Designing a minibinder against the bS18 acetyltransferase of Acetobacter

A tryptophan in a surface loop is the landmark of this site on the [ribosomal protein bS18]-alanine N-acetyltransferase of Acetobacter. Around it lie a short helix, strands bearing glutamates, and loops carrying arginines and tyrosines. The binder is a 67-residue protein that lays two helices across this surface. All structures and binding outcomes here are computed, not measured in a lab.

Target sequence: MSASQDITEAGPEFCEVYAAIHAESFEGSERWSASAFRSFLEMPRTLSLIASQDNEPTGFILARLAGDEAEILTLAVSRTFRRRGVAMALLRALRNRLENLNTTQLFLEVSARNEPAKALYLAADFEKIGTRPRYYADGSDADIMIWMT

Starting binder: MSDAEYLANIKQKRKYRRELRDLFRALLAIQKAIDASKGEDAEELEKEFKELKAQYEKEWDAFEALQ

A model of the two together, with the target as the first chain:
């Protein structure tokens, strides 16, 4: 199972690291640039966590907060560190932070065609609550999923 | 709050979540266009980004107020 991950809050100074990790998993319209990450990490009411192992960044998660709700905007794990529990560790760390902020609902949207991500979220006790038809550029639906405390 | 007010609040929250997600993805698209552009085109797109970001933040404030 995953070795220990050092998970800490991350600010806009990590935008290049985020973009590099994100580019390993996302292409085209779904890939975010360093400039995009800087812009969103600078916004108030965002929360982002970076995971590291032996001082090497392994993955990150970015969420936005609105009162008692939050939404995961993106989650990416370095190709070298996949299948080692990093994504689950990030999700658990995020949820612990949200519980301390009295956030009771965590939403996300994921392409219905992204079976690995859907399996991860189901394993993390998210449930599907809706769909946005043909939401993504490739024509795939967005599944809307929620985790509740 | 009455049952009708409660249902209206849920509907309004759902509408804001969809709109915020749409605005967020529009910001990503404009940033991508900025990154691929040069000169005056980039400056115009940066102005559009700034305006859309202000709209996004305003709607986020309104959404938070519903909580």
């Amino acid at each position: 199972m995953s070795a220990s991950q050092d998970i800490t809050e991350a600010g806009p100074e990590f935008c290049e690291v985020y973009a590099a990790i994100h580019a390993e998993s996302f292409e085209g319209s779904e890939r975010w640039s360093a400039s995009a990450f800087r812009s969103f990490l600078e916004m108030p009411r965002t929360l982002s966590l970076i995971a590291s192992q032996d001082n090497e960044p392994t993955g990150f998660i970015l969420a936005r907060l609105a009162g008692d709700e939050a939404e995961i905007l993106t989650l990416a794990v370095s190709r070298t560190f996949r299948r080692r529990g990093v994504a689950m560790a990030l999700l658990r760390a995020l949820r612990n932070r949200l519980e301390n902020l009295n956030t009771t609902q965590l939403f996300l949207e994921v392409s219905a065609r992204n079976e690995p991500a859907k399996a991860l979220y189901l394993a993390a006790d998210f449930e599907k609550i809706g769909t946005r038809p043909r939401y993504y550029a490739d024509g795939s639906d967005a599944d809307i999923m929620i985790w509740m405390t | 709050m009455s049952d009708a007010e409660y249902l209206a609040n849920i509907k309004q929250k759902r509408k804001y979540r969809r709109e915020l997600r749409d605005l967020f993805r529009a910001l990503l698209a404009i940033q991508k266009a900025i990154d691929a552009s040069k000169g005056e085109d980039a400056e115009e797109l940066e102005k559009e980004f700034k305006e859309l970001k202000a709209q996004y933040e305003k709607e986020w404030d309104a959404f938070e107020a519903l909580q």

Substitutions are always in the binder. Each mutant is built on and compared with the reference, the best design up to that point.

Is the binder with R25F, in the first helix, predicted to be weaker or stronger? Weaker. R25 forms a salt bridge with target E30 and lies against target Y135 and Y136. Phenylalanine gives these up and touches target W32 instead. A long, positive side chain probably suits this spot better than a rigid ring.

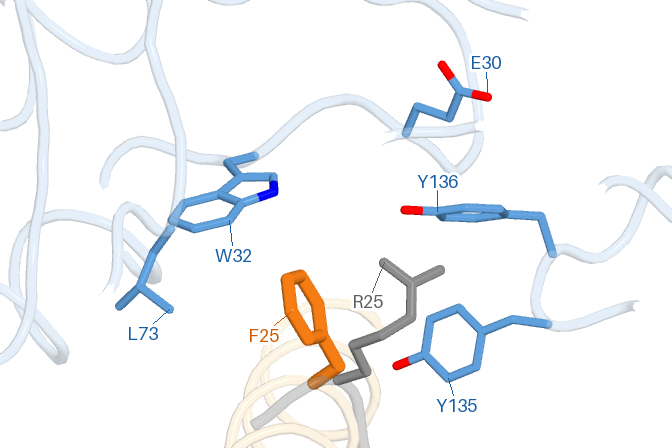
R25F near target E30, W32, Y135 and Y136, with the old side chain gray, the new one orange and target residues blue. Each close-up shows one of several predicted models, with close polar atoms joined by dashes; the description keeps to bonds found in a majority of the models.

Does W60Y, in the second helix, outperform the reference in predicted binding? No, they perform alike. W60 rests on target R45 and R64 and hydrogen bonds to the backbone of target L65. Tyrosine keeps all this and adds a bond to the R45 backbone. Either polar aromatic seems adequate, and W60 stays.

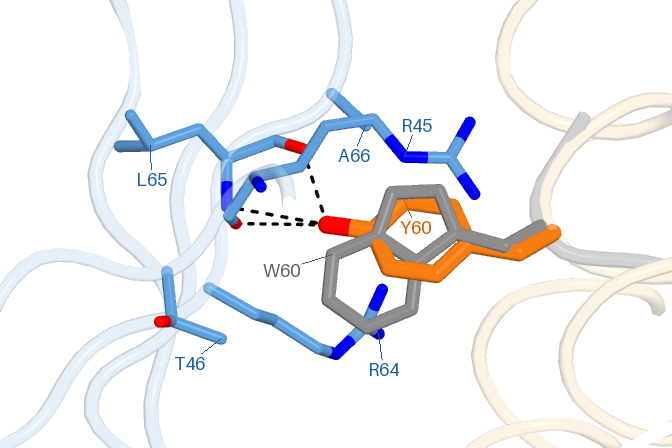
W60Y with target R45, R64, L65 and A66.

True or false: D61Y is expected to cost the binder some binding. False; predicted binding is retained. The salt bridge from D61 to target R45 becomes a ring lying against that arginine. Binder E64 also pairs with R45, which may make the aspartate dispensable. With no gain, the reference stands.

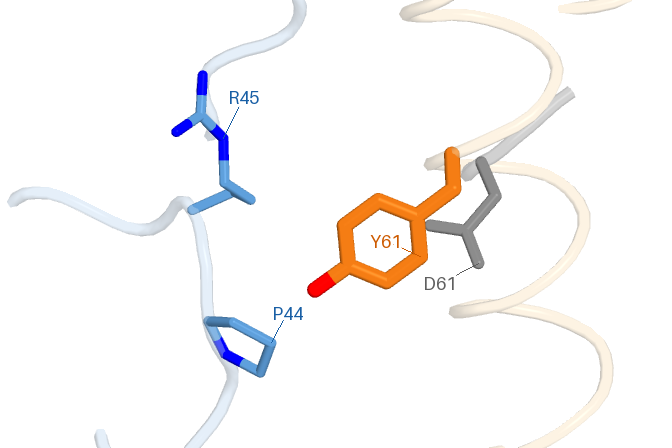
D61Y beside target P44 and R45.

How does L28Y stack up against the reference on predicted binding? Far behind it. L28, in the first helix, nestles against target W32 and F40. With tyrosine the model cannot place the binder reliably, so there are no new contacts to read. The larger, more polar side chain may not fit this hydrophobic patch.

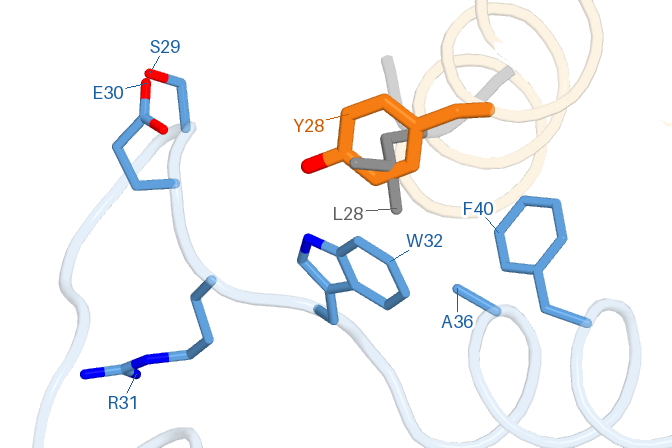
L28Y with target W32, A36 and F40.

Should D35S make the modelled binding weaker or stronger? Weaker. Binder D35 hydrogen bonds to target S33, whereas the shorter serine only grazes it. The carboxylate's reach and its strength as an acceptor probably both matter.

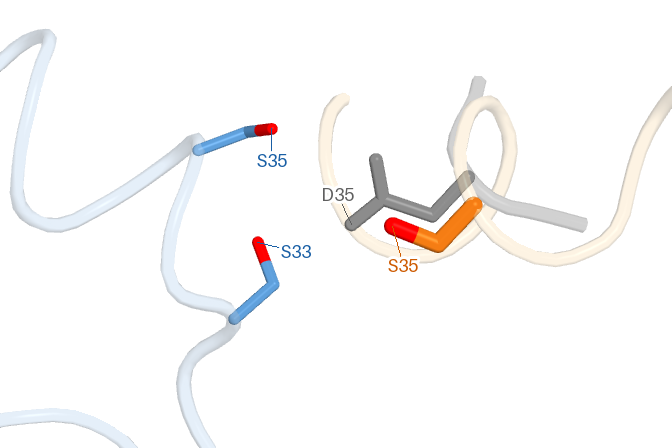
D35S with target S33 and S35.

Is the mutant combining R18I, L20F and L28F predicted to outperform the reference? No, it underperforms badly. R18 lies against target R132, L20 against target R64, and L28 against target W32 and F40, but the mutant yields no trustworthy complex. Another ring at position 28 is suspect, though the blame cannot be assigned to one substitution.

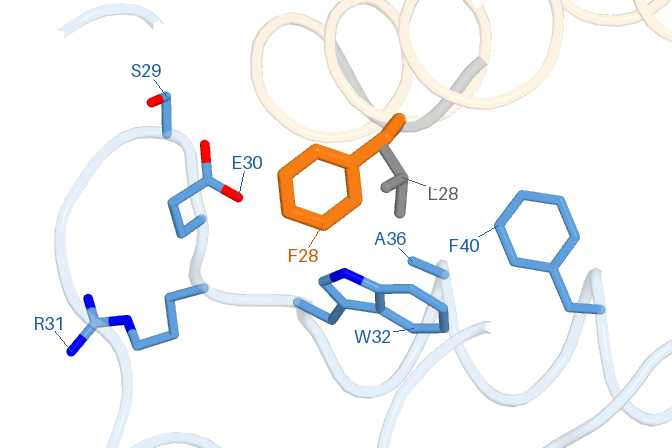
L28F near target W32 and F40, with the mutant laid onto the earlier design's pose.

True or false: L20Y would lower predicted binding. True, and by a lot. L20 sits against target R64, and with tyrosine there the binding mode becomes uncertain. The likely reading is that this part of the first helix has little room for a ring.

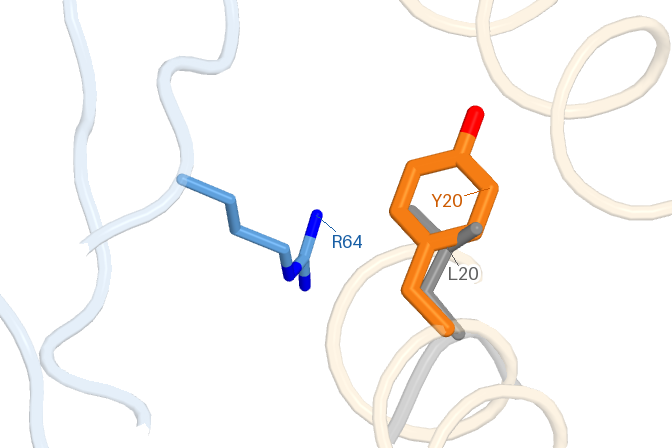
L20Y beside target R64.

Where does R17E stand against the reference in computed binding? Behind it. R17 forms a salt bridge with target E69 and leans on target F107. Glutamate instead brings a negative charge near target D68 and E69. The binder shifts, and its R21 loses a salt bridge to target E71, plausibly as a consequence of that repulsion.

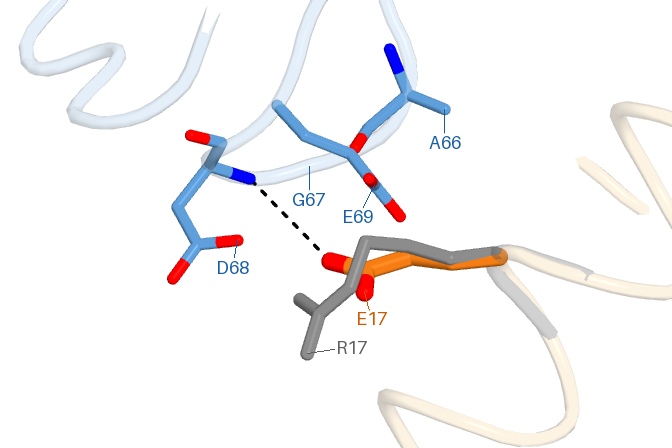
R17E near target D68 and E69, with the old binder laid onto the new pose.

Weaker or stronger, by prediction: the binder with R18N? Stronger. Binder R18 lies against target R132 and hydrogen bonds to it through the backbone. Asparagine keeps the touch, though the bond is absent from this model. Removing a positive charge beside an arginine may explain the gain. R18N joins the reference.

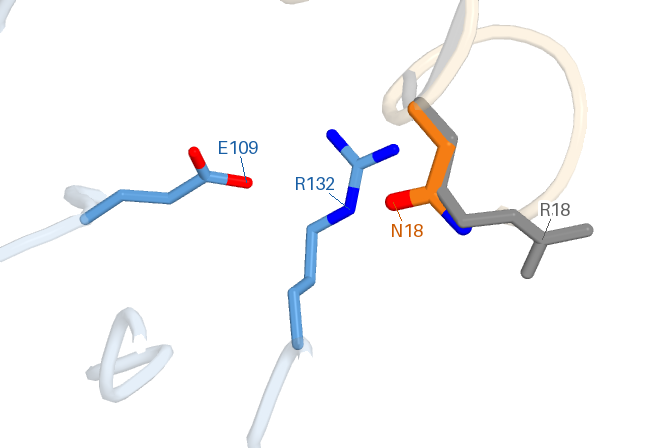
R18N with target E109 and R132.

Does K53H, in the second helix, beat the new reference in predicted binding? No, it underperforms. Lysine and histidine both rest on target M43. Elsewhere, binder E57 gains salt bridges to target R45 and R64, while binder E64 loses a hydrogen bond to the backbone of target G67. These contacts do not explain the drop.

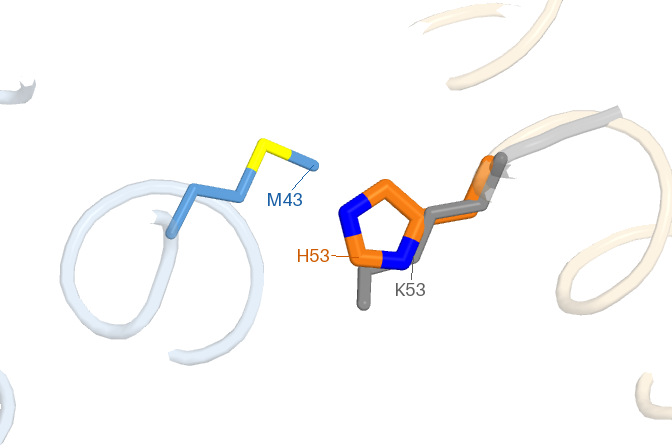
K53H beside target M43.

True or false: R21Q, F24Y and R25L together are expected to cost binding. True, and the predicted loss is large. Q21 lacks the arginine's salt bridges to target E71 and E109, and L25 lacks the one to target E30. Y24 keeps the phenylalanine's contacts with target W32, F40 and L73, adding a hydrogen bond to the L73 backbone. Losing positive charge over acidic ground is a plausible cause, but no substitution is isolated.

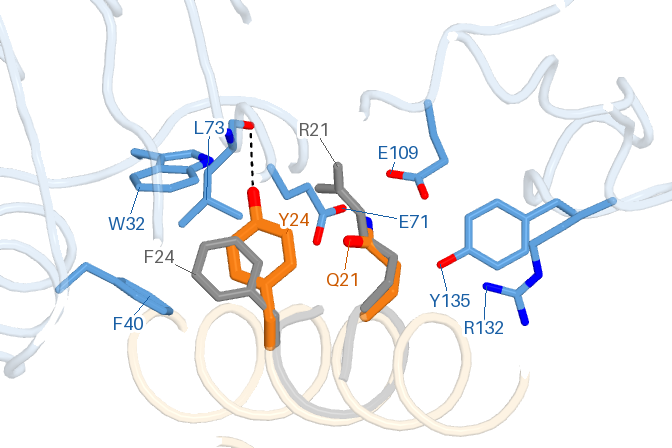
R21Q and F24Y among target W32, F40, E71, L73, E109 and Y135.

How does L20A compare with the reference on predicted binding? Roughly level. In this reference L20 only brushes target R64, so little seems to be lost when alanine withdraws from the target. The leucine stays.

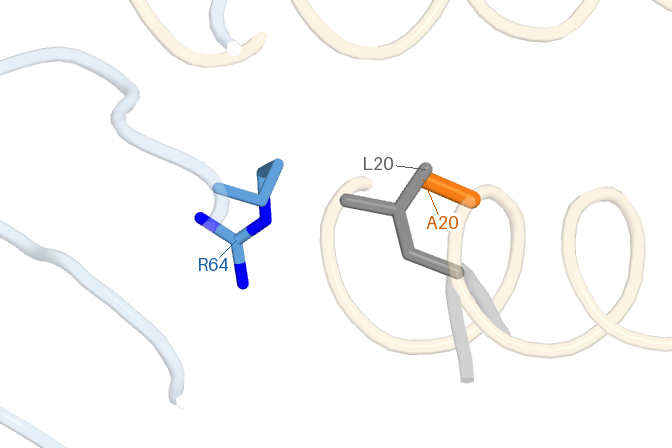
L20A beside target R64.

Is modelled binding weaker or stronger with L28M? Much weaker. Methionine keeps the leucine's contacts with target W32 and F40 and also reaches target A36, so the contacts alone do not account for this. Taken with the tyrosine result, it suggests that leucine's compact, branched shape matters here.

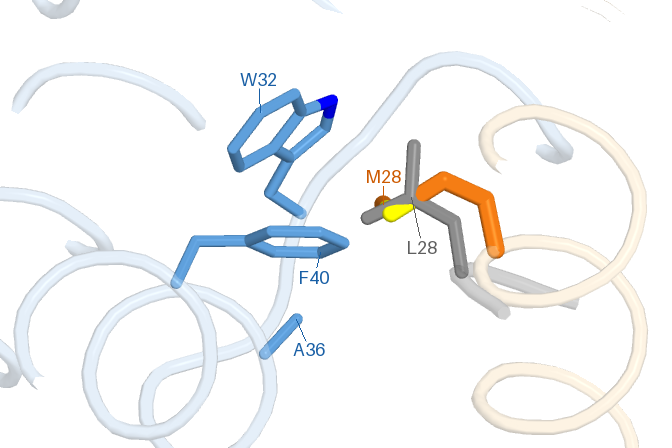
L28M with target W32, A36 and F40.

Is F24K predicted to outperform the reference? Yes, it outperforms. F24 lies against target W32, F40 and L73. Lysine keeps those contacts and adds a salt bridge to target E109. Its hydrocarbon stem apparently does enough of the ring's work while its charged tip reaches an acid. F24K is carried forward alongside R18N.

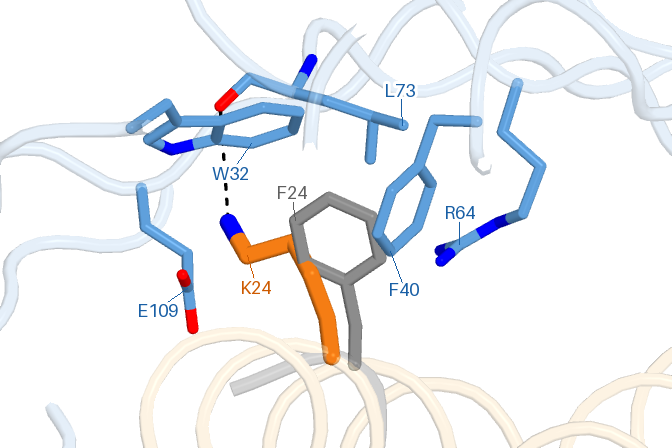
F24K with target W32, F40, L73 and E109.

True or false: L20A, made with K24 in place, would cost predicted binding. True, binding is lost in the model. L20 now sits properly against target R64, and alanine forfeits that contact. Binder K24 also leaves target L73, and binder W60 loses its hold on target R45 and the L65 backbone. The leucine may brace its neighbors, so a substitution that is neutral in one design can hurt in another.

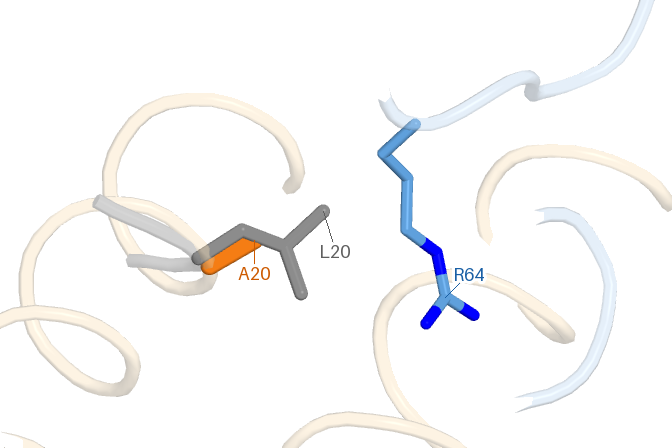
L20A in the K24 design, beside target R64.

How does R25K measure up to the reference in computed binding? Roughly level. Lysine gives up the arginine's contacts with target E30 and Y136, but stays against target Y135 and hydrogen bonds to its backbone. The E30 salt bridge thus appears replaceable. The reference is unchanged.

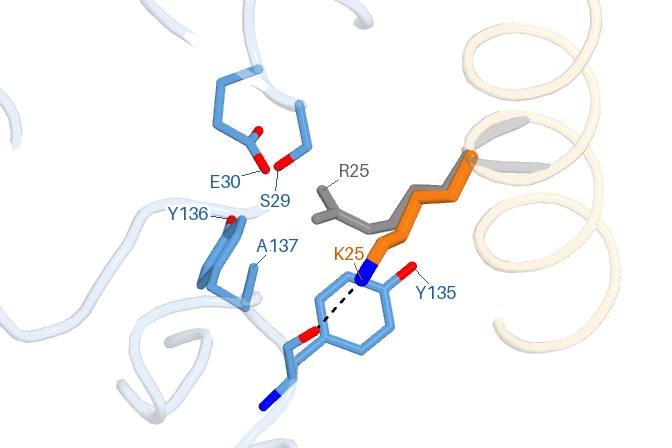
R25K with target E30, Y135 and Y136.

Weaker or stronger in the prediction: the binder with R25K, K53H and F63L? Stronger. K25 again trades target E30 for the backbone of target Y135, H53 drifts almost clear of target M43, and L63 keeps the phenylalanine's contacts with target A66 and E69. Binder E57 gains salt bridges to target R45 and R64. R25K alone is neutral, K53H hurts an earlier reference, and F63L is untested alone, so the credit belongs to the combination. All three enter the reference.

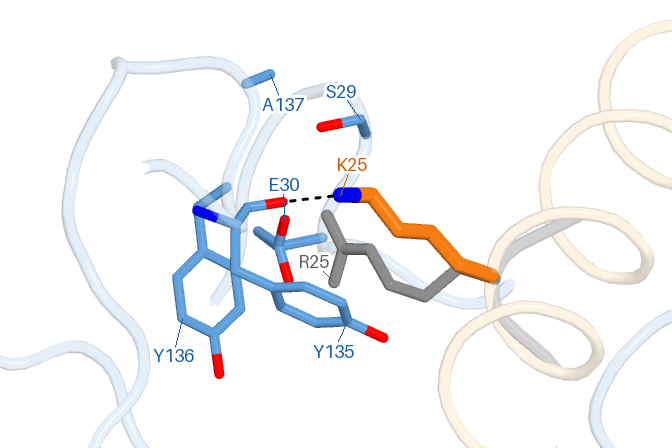
R25K in the combined mutant, with target E30, Y135 and Y136.

Does the mutant with R17F, R21I and K32R outperform the reference in predicted binding? No, it falls far short. F17 still touches target E69 and F107 but cannot form a salt bridge, and I21 loses the one to target E71. R32 hydrogen bonds to the backbone of target S29, where lysine uses target G28 and R31. Hydrophobic groups facing glutamates are a likely cause, although the substitutions cannot be separated.

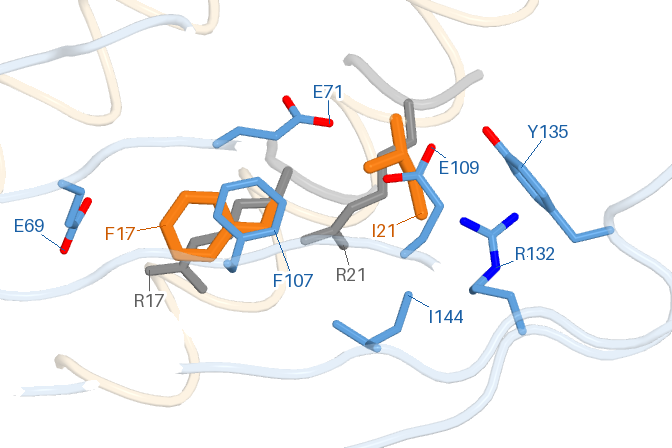
R21I and R17F among target E69, E71, F107, E109 and Y135.

The best design carries R18N, F24K, R25K, K53H and F63L. Its modelled interface is confident, and it is predicted to bind far better than the starting binder.

Final binder: MSDAEYLANIKQKRKYRNELRDLKKALLAIQKAIDASKGEDAEELEKEFKELHAQYEKEWDALEALQ

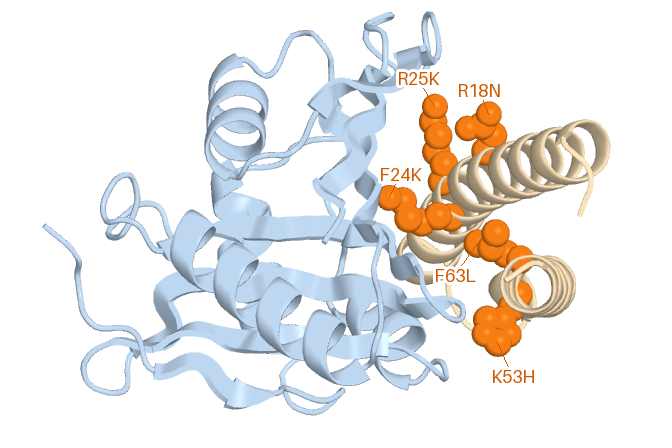
The final complex, with the target pale blue, the binder pale orange and side chains that differ from the start as orange spheres.

The predictions favor a first helix that offers positive charge to the target's glutamates: R17 for E69, K24 for E109 and, on evidence from combined mutants only, R21 for E71. They prefer neutral asparagine to arginine at position 18, beside target R132, and accept arginine or lysine at 25, along target Y135. Leucine is favored at 28, against target W32 and F40, and at 20, against target R64, with aspartate at 35 for target S33.

On the second helix, the predictions accept tryptophan or tyrosine at 60, and the best design surrounds target R45 with the acids E57, D61 and E64, of which D61 appears replaceable. They disfavor an acid at 17, rings at 20, 25 and 28, methionine at 28 and serine at 35. Alanine at 20 and histidine at 53 fare differently from one design to another, so each needs judging in context.